# Refining a minibinder against thioredoxin domain-containing protein 9

The surface that this binder covered on thioredoxin domain-containing protein 9 combined several helices with neighbouring strands and loops. It presented aromatic and aliphatic side chains interspersed with charged ones, and the starting design, a 91-residue minibinder, lay against it with three helices.

Target sequence: MEGNGSIDMFSEVLENQFLQAAKLVENHLDSEIQKLDQIGEDELELLKEKRLAALRKAQQQKQEWLSKGHGEYREIGSERDFFQEVKESEKVVCHFYRDTTFRCKILDRHLAILAKKHLETKFLKLNVEKAPFLCERLRIKVIPTLALLRDGKTQDYIVGFTDLGNTDDFTTETLEWRLGCSDVINYR

Starting design: DREFDEAMDRHERALAVKARWFRRLFRREERALRRLRAAGASEEAIAAFRRAFLALRRRVSRRVRAAFGEPDLLDRLEAGYERYERRRRGR

Here is the predicted structure of the unmutated complex.
């Protein structure tokens, strides 16, 4: 009998839920499309009003994020800066990197793209040689590591490339998806 | 401090559980996406599937946090850093 541990049984349950969820999402999407086709003129005007209000709110939110330095992927120079940067923003991705590690340069390319796309998230990098205290206390042992933080709490780590298909050739979309799994970006 | 280390131990165990689940779910999503595309699913359906899969991973993360706790340690970490800096500069 396969799956004789609690972790193995949990895996099988999630796989079945995963397949069922995919089927339900397809059915739900078809239903939503039919509802949109049946929207009357009064409901359409209400939807337009809601859309305009949402656009104004989104623009205000965008300005707030830009004022906090979001929209760029930037290096911070010290561990002290890390604490300030994390406190300022709801969603933070911090790349603990080393200059001599090629995989860090691979992540840099993807993160620079995602920082421009996801203004809601602050994207930072910190050289581990400048961060001995943080690496010890946060137990960052493998480089590269992405620390994923929400509301000042560590939500997750992406350690090396094992969560990205264990390849150097992962796409920006794969990294984006993985960040969304940890709620540190607004994933489409 | 001992409370910080105990909280980090719990958090590290939670992350190990999540890492195993994310690796398995990544592979399962790829399989499911291939099957959906082979069945002729639209790109809108594919996107909806990815959103549902993300919701499932969020549910797993919530369950792991409930079982192991969520560390709220930034202030303690910063206080520890200030002590570390004083000792380093104090020579």
């Amino acid at each position: 009998m396969e799956g004789n541990g609690s972790i193995d049984m949990f895996s099988e349950v999630l796989e079945n839920q995963f397949l069922q969820a995919a089927k339900l999402v397809e059915n739900h999407l078809d239903s939503e499309i039919q509802k949109l086709d049946q929207i009357g003129e009064d409901e359409l005007e209400l939807l337009k009003e809601k859309r305009l209000a949402a656009l104004r709110k989104a623009q205000q939110q965008k300005q707030e994020w830009l004022s906090k330095g979001h929209g760029e992927y930037r290096e911070i120079g010290s561990e002290r800066d890390f604490f300030q940067e994390v406190k300022e923003s709801e969603k933070v991705v911090c790349h603990f990197y080393r200059d001599t590690t090629f995989r860090c340069k691979i992540l840099d390319r993807h993160l620079a793209i995602l920082a421009k796309k996801h203004l809601e998230t602050k994207f930072l990098k910190l050289n581990v040689e400048k961060a001995p205290f943080l690496c010890e206390r946060l137990r960052i042992k493998v480089i590269p590591t992405l620390a994923l933080l929400r509301d000042g709490k560590t939500q997750d780590y992406i350690v090396g490339f094992t969560d990205l298909g264990n390849t150097d050739d992962f796409t920006t979309e794969t990294l984006e998806w993985r960040l969304g799994c940890s709620d540190v970006i607004n994933y489409r | 401090d001992r409370e910080f280390d105990e909280a980090m131990d719990r958090h590290e165990r939670a992350l190990a559980v999540k890492a195993r689940w994310f690796r398995r779910l990544f592979r399962r999503e790829e399989r499911a996406l291939r099957r959906l595309r082979a069945a002729g699913a639209s790109e809108e359906a594919i996107a909806a599937f990815r959103r549902a899969f993300l919701a499932l991973r969020r549910r797993v993360s919530r369950r792991v946090r409930a079982a192991f706790g969520e560390p709220d340690l930034l202030d303690r970490l910063e206080a520890g850093y200030e002590r570390y800096e004083r000792r380093r500069r104090g020579r």

All structures and binding changes here came from computation, with nothing measured at the bench. Each candidate added mutations to the working design, the best so far, and was compared with it.

## Candidate 1

F to Y at position 53 and L to A at position 74, checked in silico, looked like a downgrade. In binder helix 2, Y53 kept the target's F18 but lost W177. In helix 3, A74 gave up the target's F83 and V86 for a backbone hydrogen bond with G152. Lost hydrophobic contact at either site could explain the result.

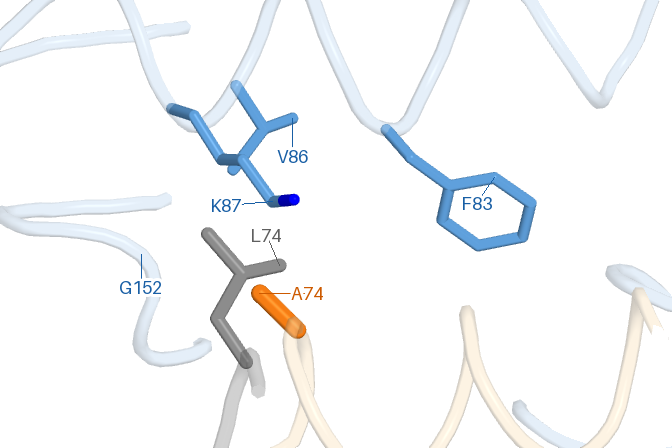
L to A at position 74 near target F83, V86, K87 and G152, with the old side chain gray, the new one orange and target residues blue. Each close-up shows one of several predicted models, with close polar atoms joined by dashes; the text goes by what most predictions agree on, which may be fewer bonds.

## Candidate 2

D to L at position 9 was a predicted loss for binding. D9, in binder helix 1, had formed a salt bridge with the target's R139. Leucine cannot pair with a charge and found no lasting contact. The binder's D5 also lost its backbone hydrogen bond to R139, suggesting that D9 helped hold this stretch in place.

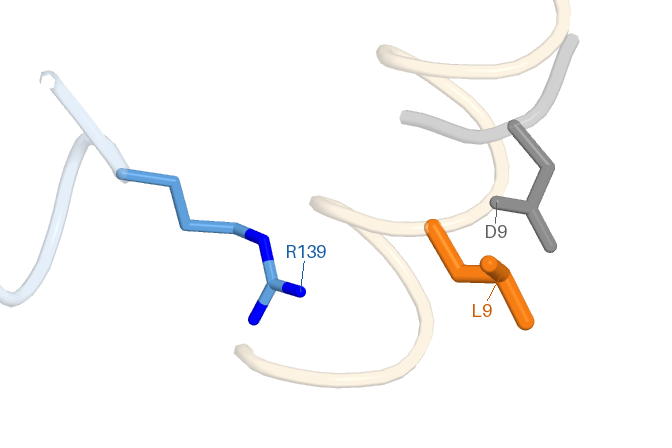
D to L at position 9, with target R139.

## Candidate 3

For F to I at position 26 with F to L at position 49, the computed binding verdict was steady. In helix 1, the smaller I26 retained the target's W177 but not G165 or T174. In helix 2, L49 no longer reached the target's F18. Neither ring appeared essential, and the working design stayed unchanged.

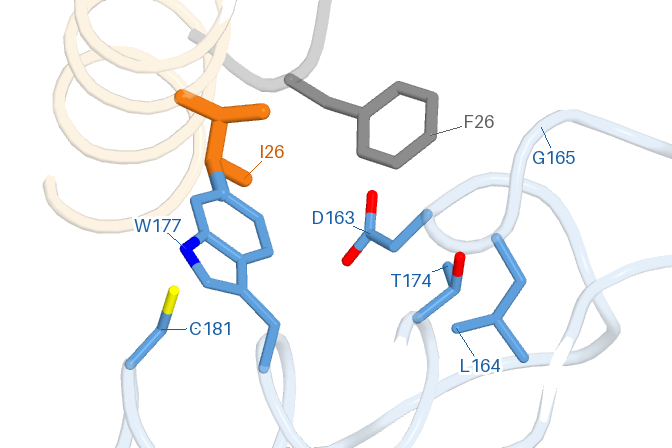
F to I at position 26, with target L164, G165, T174 and W177.

## Candidate 4

With A to V at position 52 and F to I at position 53, the binder was expected to bind about as tightly. V52 lost a faint contact with the target's A21, while I53 left F18 and only grazed W177. The binder's L36 picked up F18 and its R31 paired with the target's D8, perhaps compensating. The pair was not kept.

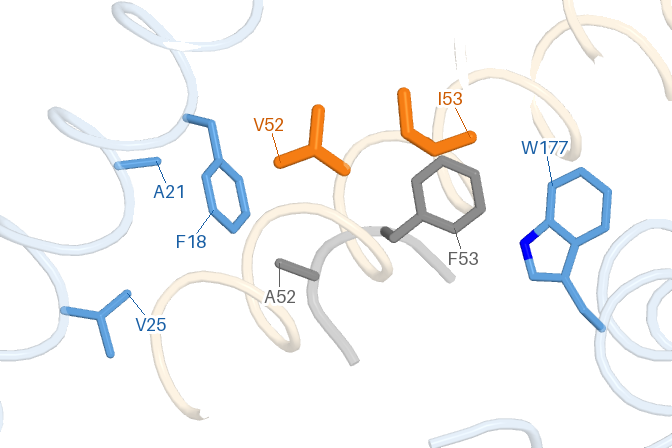
A to V at position 52 and F to I at position 53, with target F18, A21 and W177.

## Candidate 5

The predicted affinity conferred by M to Q at position 8 and R to N at position 58 trailed that of the working design. In helix 1, the polar Q8 stayed against the target's R139 but lost the hydrophobic L138. In helix 2, the shorter, neutral N58 gave up a salt bridge with the target's D183. Either loss could have been responsible.

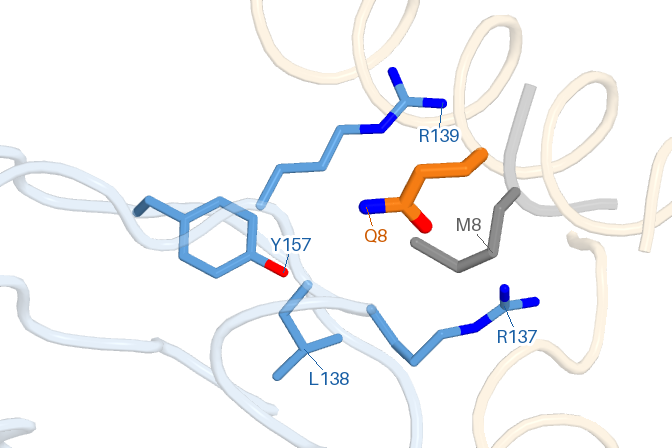
M to Q at position 8, with target L138 and R139.

## Candidate 6

F to Y at position 53 and L to E at position 77 looked like a severe downgrade in silico. The complex could not be modelled reliably, so only the old contacts offered clues. L77, in helix 3, had nestled among the target's F83, F133, L134, R137 and L138. Burying a carboxylate in that mostly oily pocket would be costly, though Y53 may have contributed.

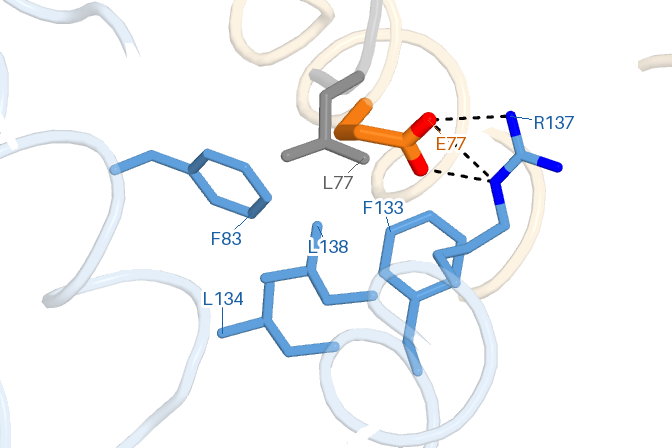
L to E at position 77, with target F83, F133, L134, R137 and L138.

## Candidate 7

D to E at position 1 with E to L at position 29 was predicted to be binding-neutral. At the binder's N-terminus, the longer E1 turned a glancing contact with the target's R137 into a salt bridge. In helix 1, L29 surrendered a hydrogen bond and packing with the target's W177 and found no regular partner. These effects may have cancelled, and neither mutation was adopted here.

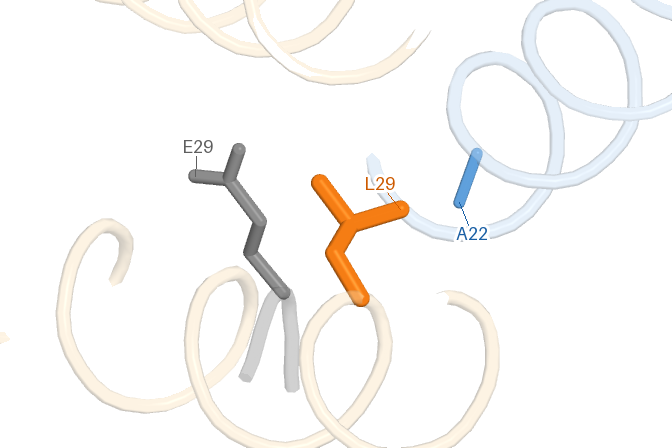
E to L at position 29 near target A22, with the old binder overlaid on the new pose.

## Candidate 8

The modelled binding verdict for D to A at position 5 was steady. D5, in helix 1, had made a salt bridge with the target's R137 and a backbone hydrogen bond to R139, whereas alanine merely brushed R139. Unlike D9, this acid appeared dispensable, a reminder that salt bridges differ in value. The working design retained D5.

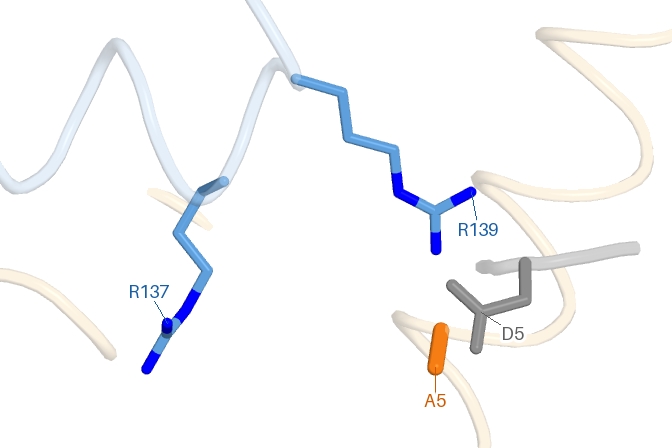
D to A at position 5, with target R137 and R139.

## Candidate 9

With D to V at position 9, the binder was expected to bind less tightly. The salt bridge to the target's R139 dwindled to a slight touch, the binder moved, and its D5 and M8 also lost contacts with that arginine. Leucine and valine had now both fared worse here, pointing to the missing negative charge as the likely cause.

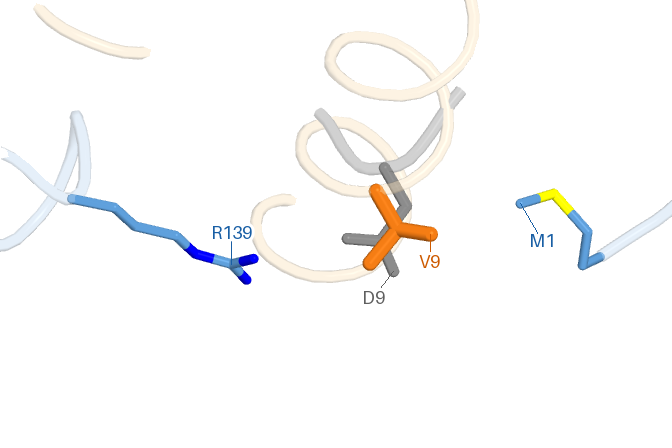
D to V at position 9 with target M1 and R139, the old binder overlaid on the new pose.

## Candidate 10

The computed affinity with R to E at position 24 and R to K at position 57 roughly equalled that of the working design. Position 24, in helix 1, had no lasting target contact with either charge. In helix 2, K57 lay against the target's W177 and C181 as arginine had, consistent with a conservative swap. Neither was carried forward.

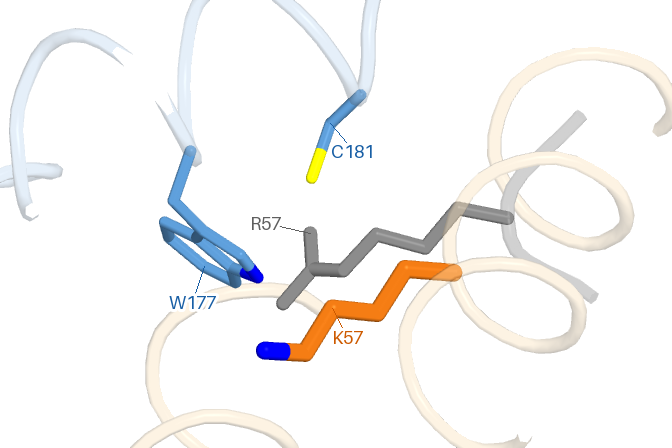
R to K at position 57, with target W177 and C181.

## Candidate 11

Checked in silico, F to I at position 4 and L to M at position 77 looked like a downgrade. I4, in helix 1, preserved contact with the target's R137. M77 kept the target's F83, R137 and L138 but lost F133 and L134. Leucine's branched shape may fill this pocket better, although the mutation at position 4 could share responsibility.

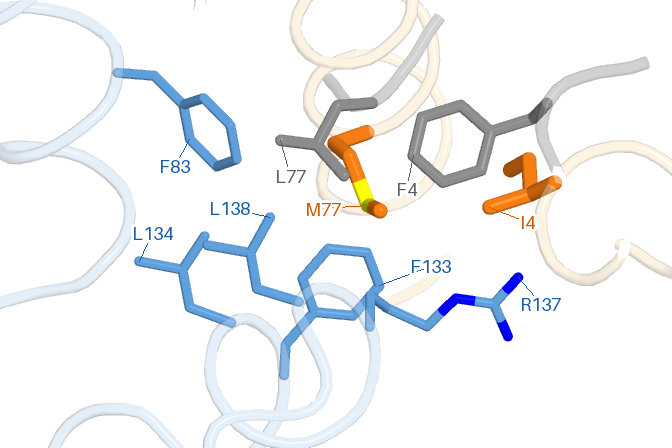
F to I at position 4 and L to M at position 77, with target F83, F133, L134, R137 and L138.

## Candidate 12

L to I at position 54 was a predicted gain for binding. This helix 2 residue kept the target's G180, C181 and Y187 and added W177, even as the binder's F26 lost touch with that tryptophan. Moving the side chain's branch closer to the backbone apparently improved the hydrophobic fit. This candidate became the working design.

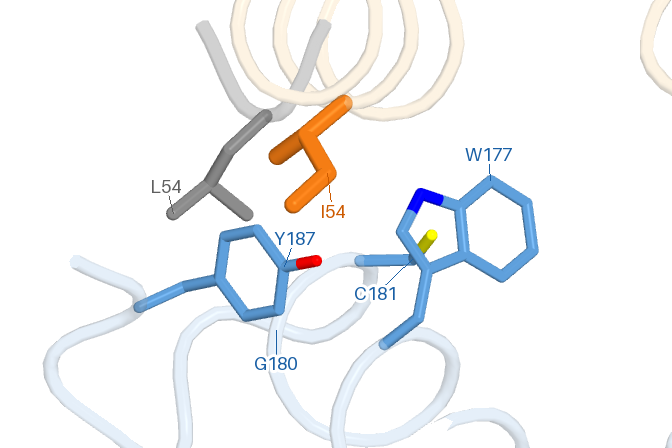
L to I at position 54, with target W177, G180, C181 and Y187.

## Candidate 13

For M to D at position 8 with Y to I at position 84, the computed binding verdict was sharply worsened. No trustworthy arrangement of the complex emerged. The binder's M8 had rested on the target's L138 and R139, and Y84, in helix 3, on F133. As in candidate 5, a polar residue at position 8 accompanied a decline, but removing the tyrosine ring might also have mattered.

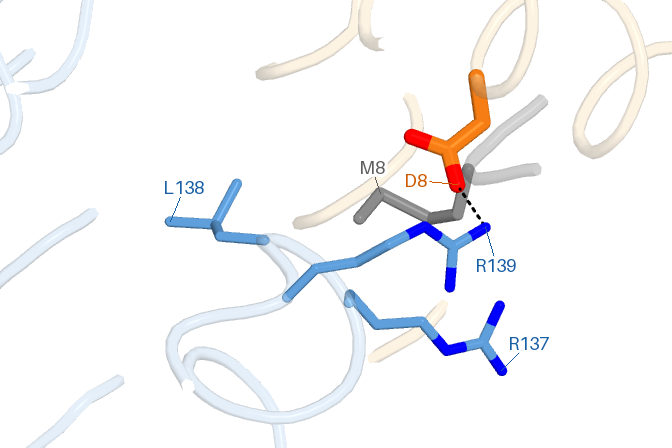
M to D at position 8, with target R137, L138 and R139.

## Candidate 14

With R to Y at position 57 and D to V at position 72, the binder was expected to bind more tightly. Y57 kept the target's C181 but released W177. V72, in a binder loop, exchanged a marginal contact with the target's K153 for backbone hydrogen bonding with T154. The binder also repositioned, bringing its H11 to T154 and its F22 to the target's D163 and W177. The gain may have reflected this new seating, and both mutations entered the working design.

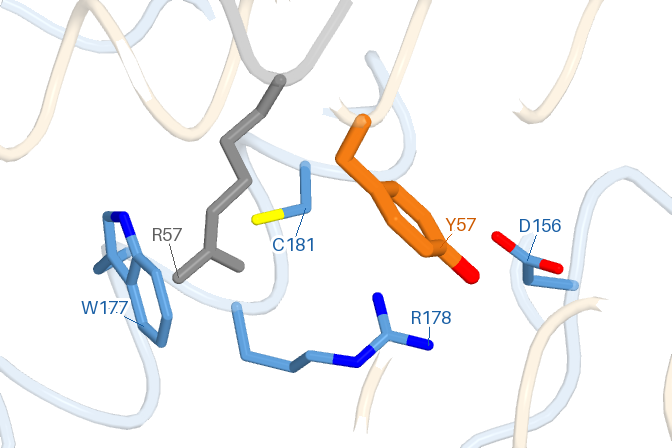
R to Y at position 57, with target D156, W177, R178 and C181.

## Candidate 15

The predicted affinity conferred by H to Q at position 11 about matched that of the working design. In helix 1, glutamine preserved histidine's hydrogen bond to the target's T154, though not its packing. A polar partner for the threonine seemed sufficient, and H11 stayed.

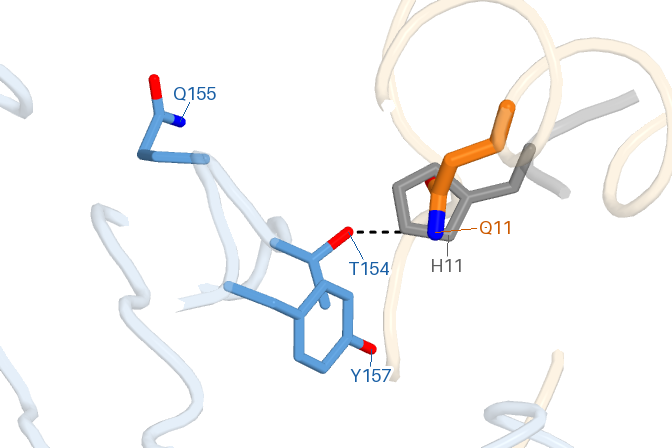
H to Q at position 11, with target T154, Q155 and Y157.

## Candidate 16

E to Q at position 12 and I to E at position 54 looked like a major downgrade in silico. In helix 1, the neutral Q12 still touched the target's R139 but forfeited salt bridges with it and K141. E54 lost the target's W177 and C181, keeping G180 and Y187. Removing a well-paired charge and adding one to a hydrophobic patch were both plausible causes.

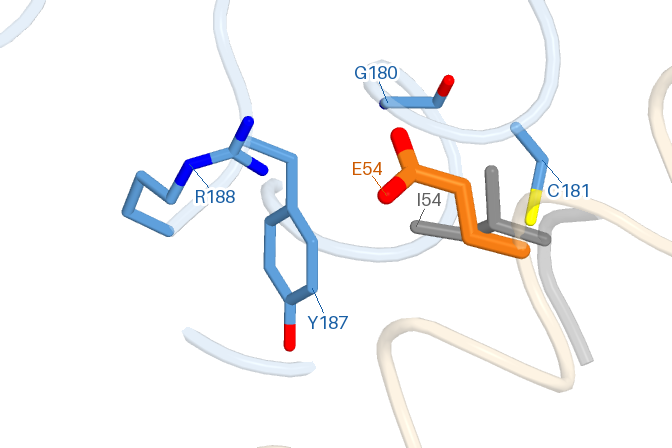
I to E at position 54 with target G180, C181, Y187 and R188, the old binder overlaid on the new pose.

## Candidate 17

E to L at position 29 with E to L at position 78 was a predicted gain for binding. L29 kept the target's W177 and added L14. L78, in helix 3, stayed against the target's F83 while giving up a salt bridge with K87. Leucine plausibly suited these nonpolar neighbours better than glutamate. L29 had found no partner in candidate 7, so its value may have depended on the intervening mutations, or L78 may have supplied the gain. Both were kept.

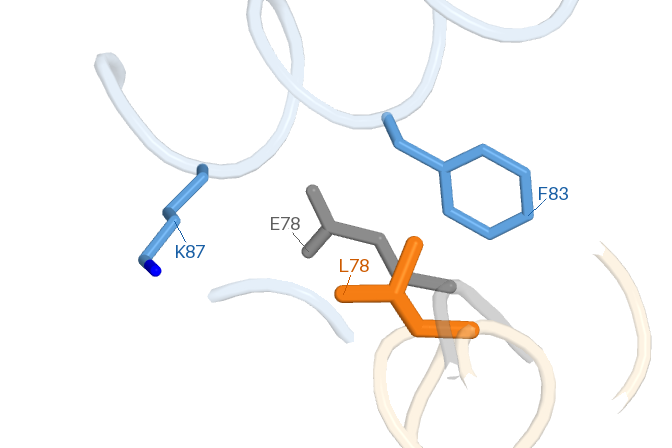
E to L at position 78, with target F83 and K87.

## What the predictions favor

Candidate 17 was the best overall, with a confidently modelled interface and far better predicted binding than the start. It carried E to L at positions 29 and 78, L to I at position 54, R to Y at position 57 and D to V at position 72.

Final design: DREFDEAMDRHERALAVKARWFRRLFRRLERALRRLRAAGASEEAIAAFRRAFIALYRRVSRRVRAAFGEPVLLDRLLAGYERYERRRRGR

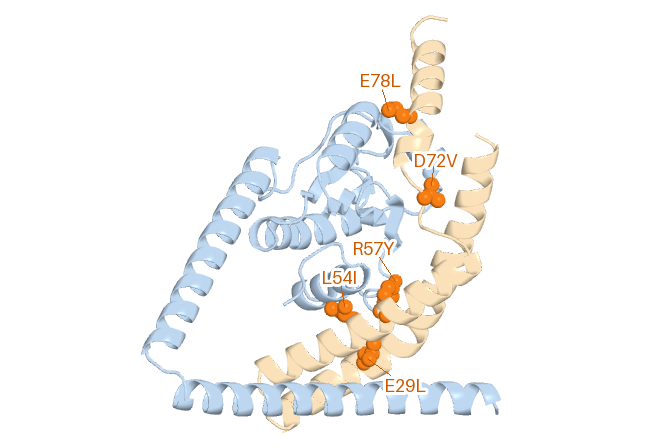
The final complex, with the target pale blue, the binder pale orange and the mutated side chains as orange spheres.

The predictions favored hydrophobic side chains on two target patches. Around the target's L14, W177, C181 and Y187, the clearest preference was isoleucine at binder position 54, accompanied by L29. Around the target's F83, F133 and L138, they favored leucine at binder position 77, with L74, L78, M8 and Y84 nearby, although these were changed only in pairs.

Among polar contacts, the predictions favored an acid at binder position 9, and probably 12, facing the target's R139. The target's T154 accepted histidine or glutamine at binder position 11 and bonded with the backbone of V72. In the final model, the binder's Y57 hydrogen-bonded to the target's D156 and R178, and its R58 paired with D183. Binder positions 5, 24, 26 and 49 appeared more forgiving.

The changes to avoid were hydrophobic replacements for the binder's D9 and, most likely, acids at binder positions 8, 54 or 77, each of which featured in a large predicted loss.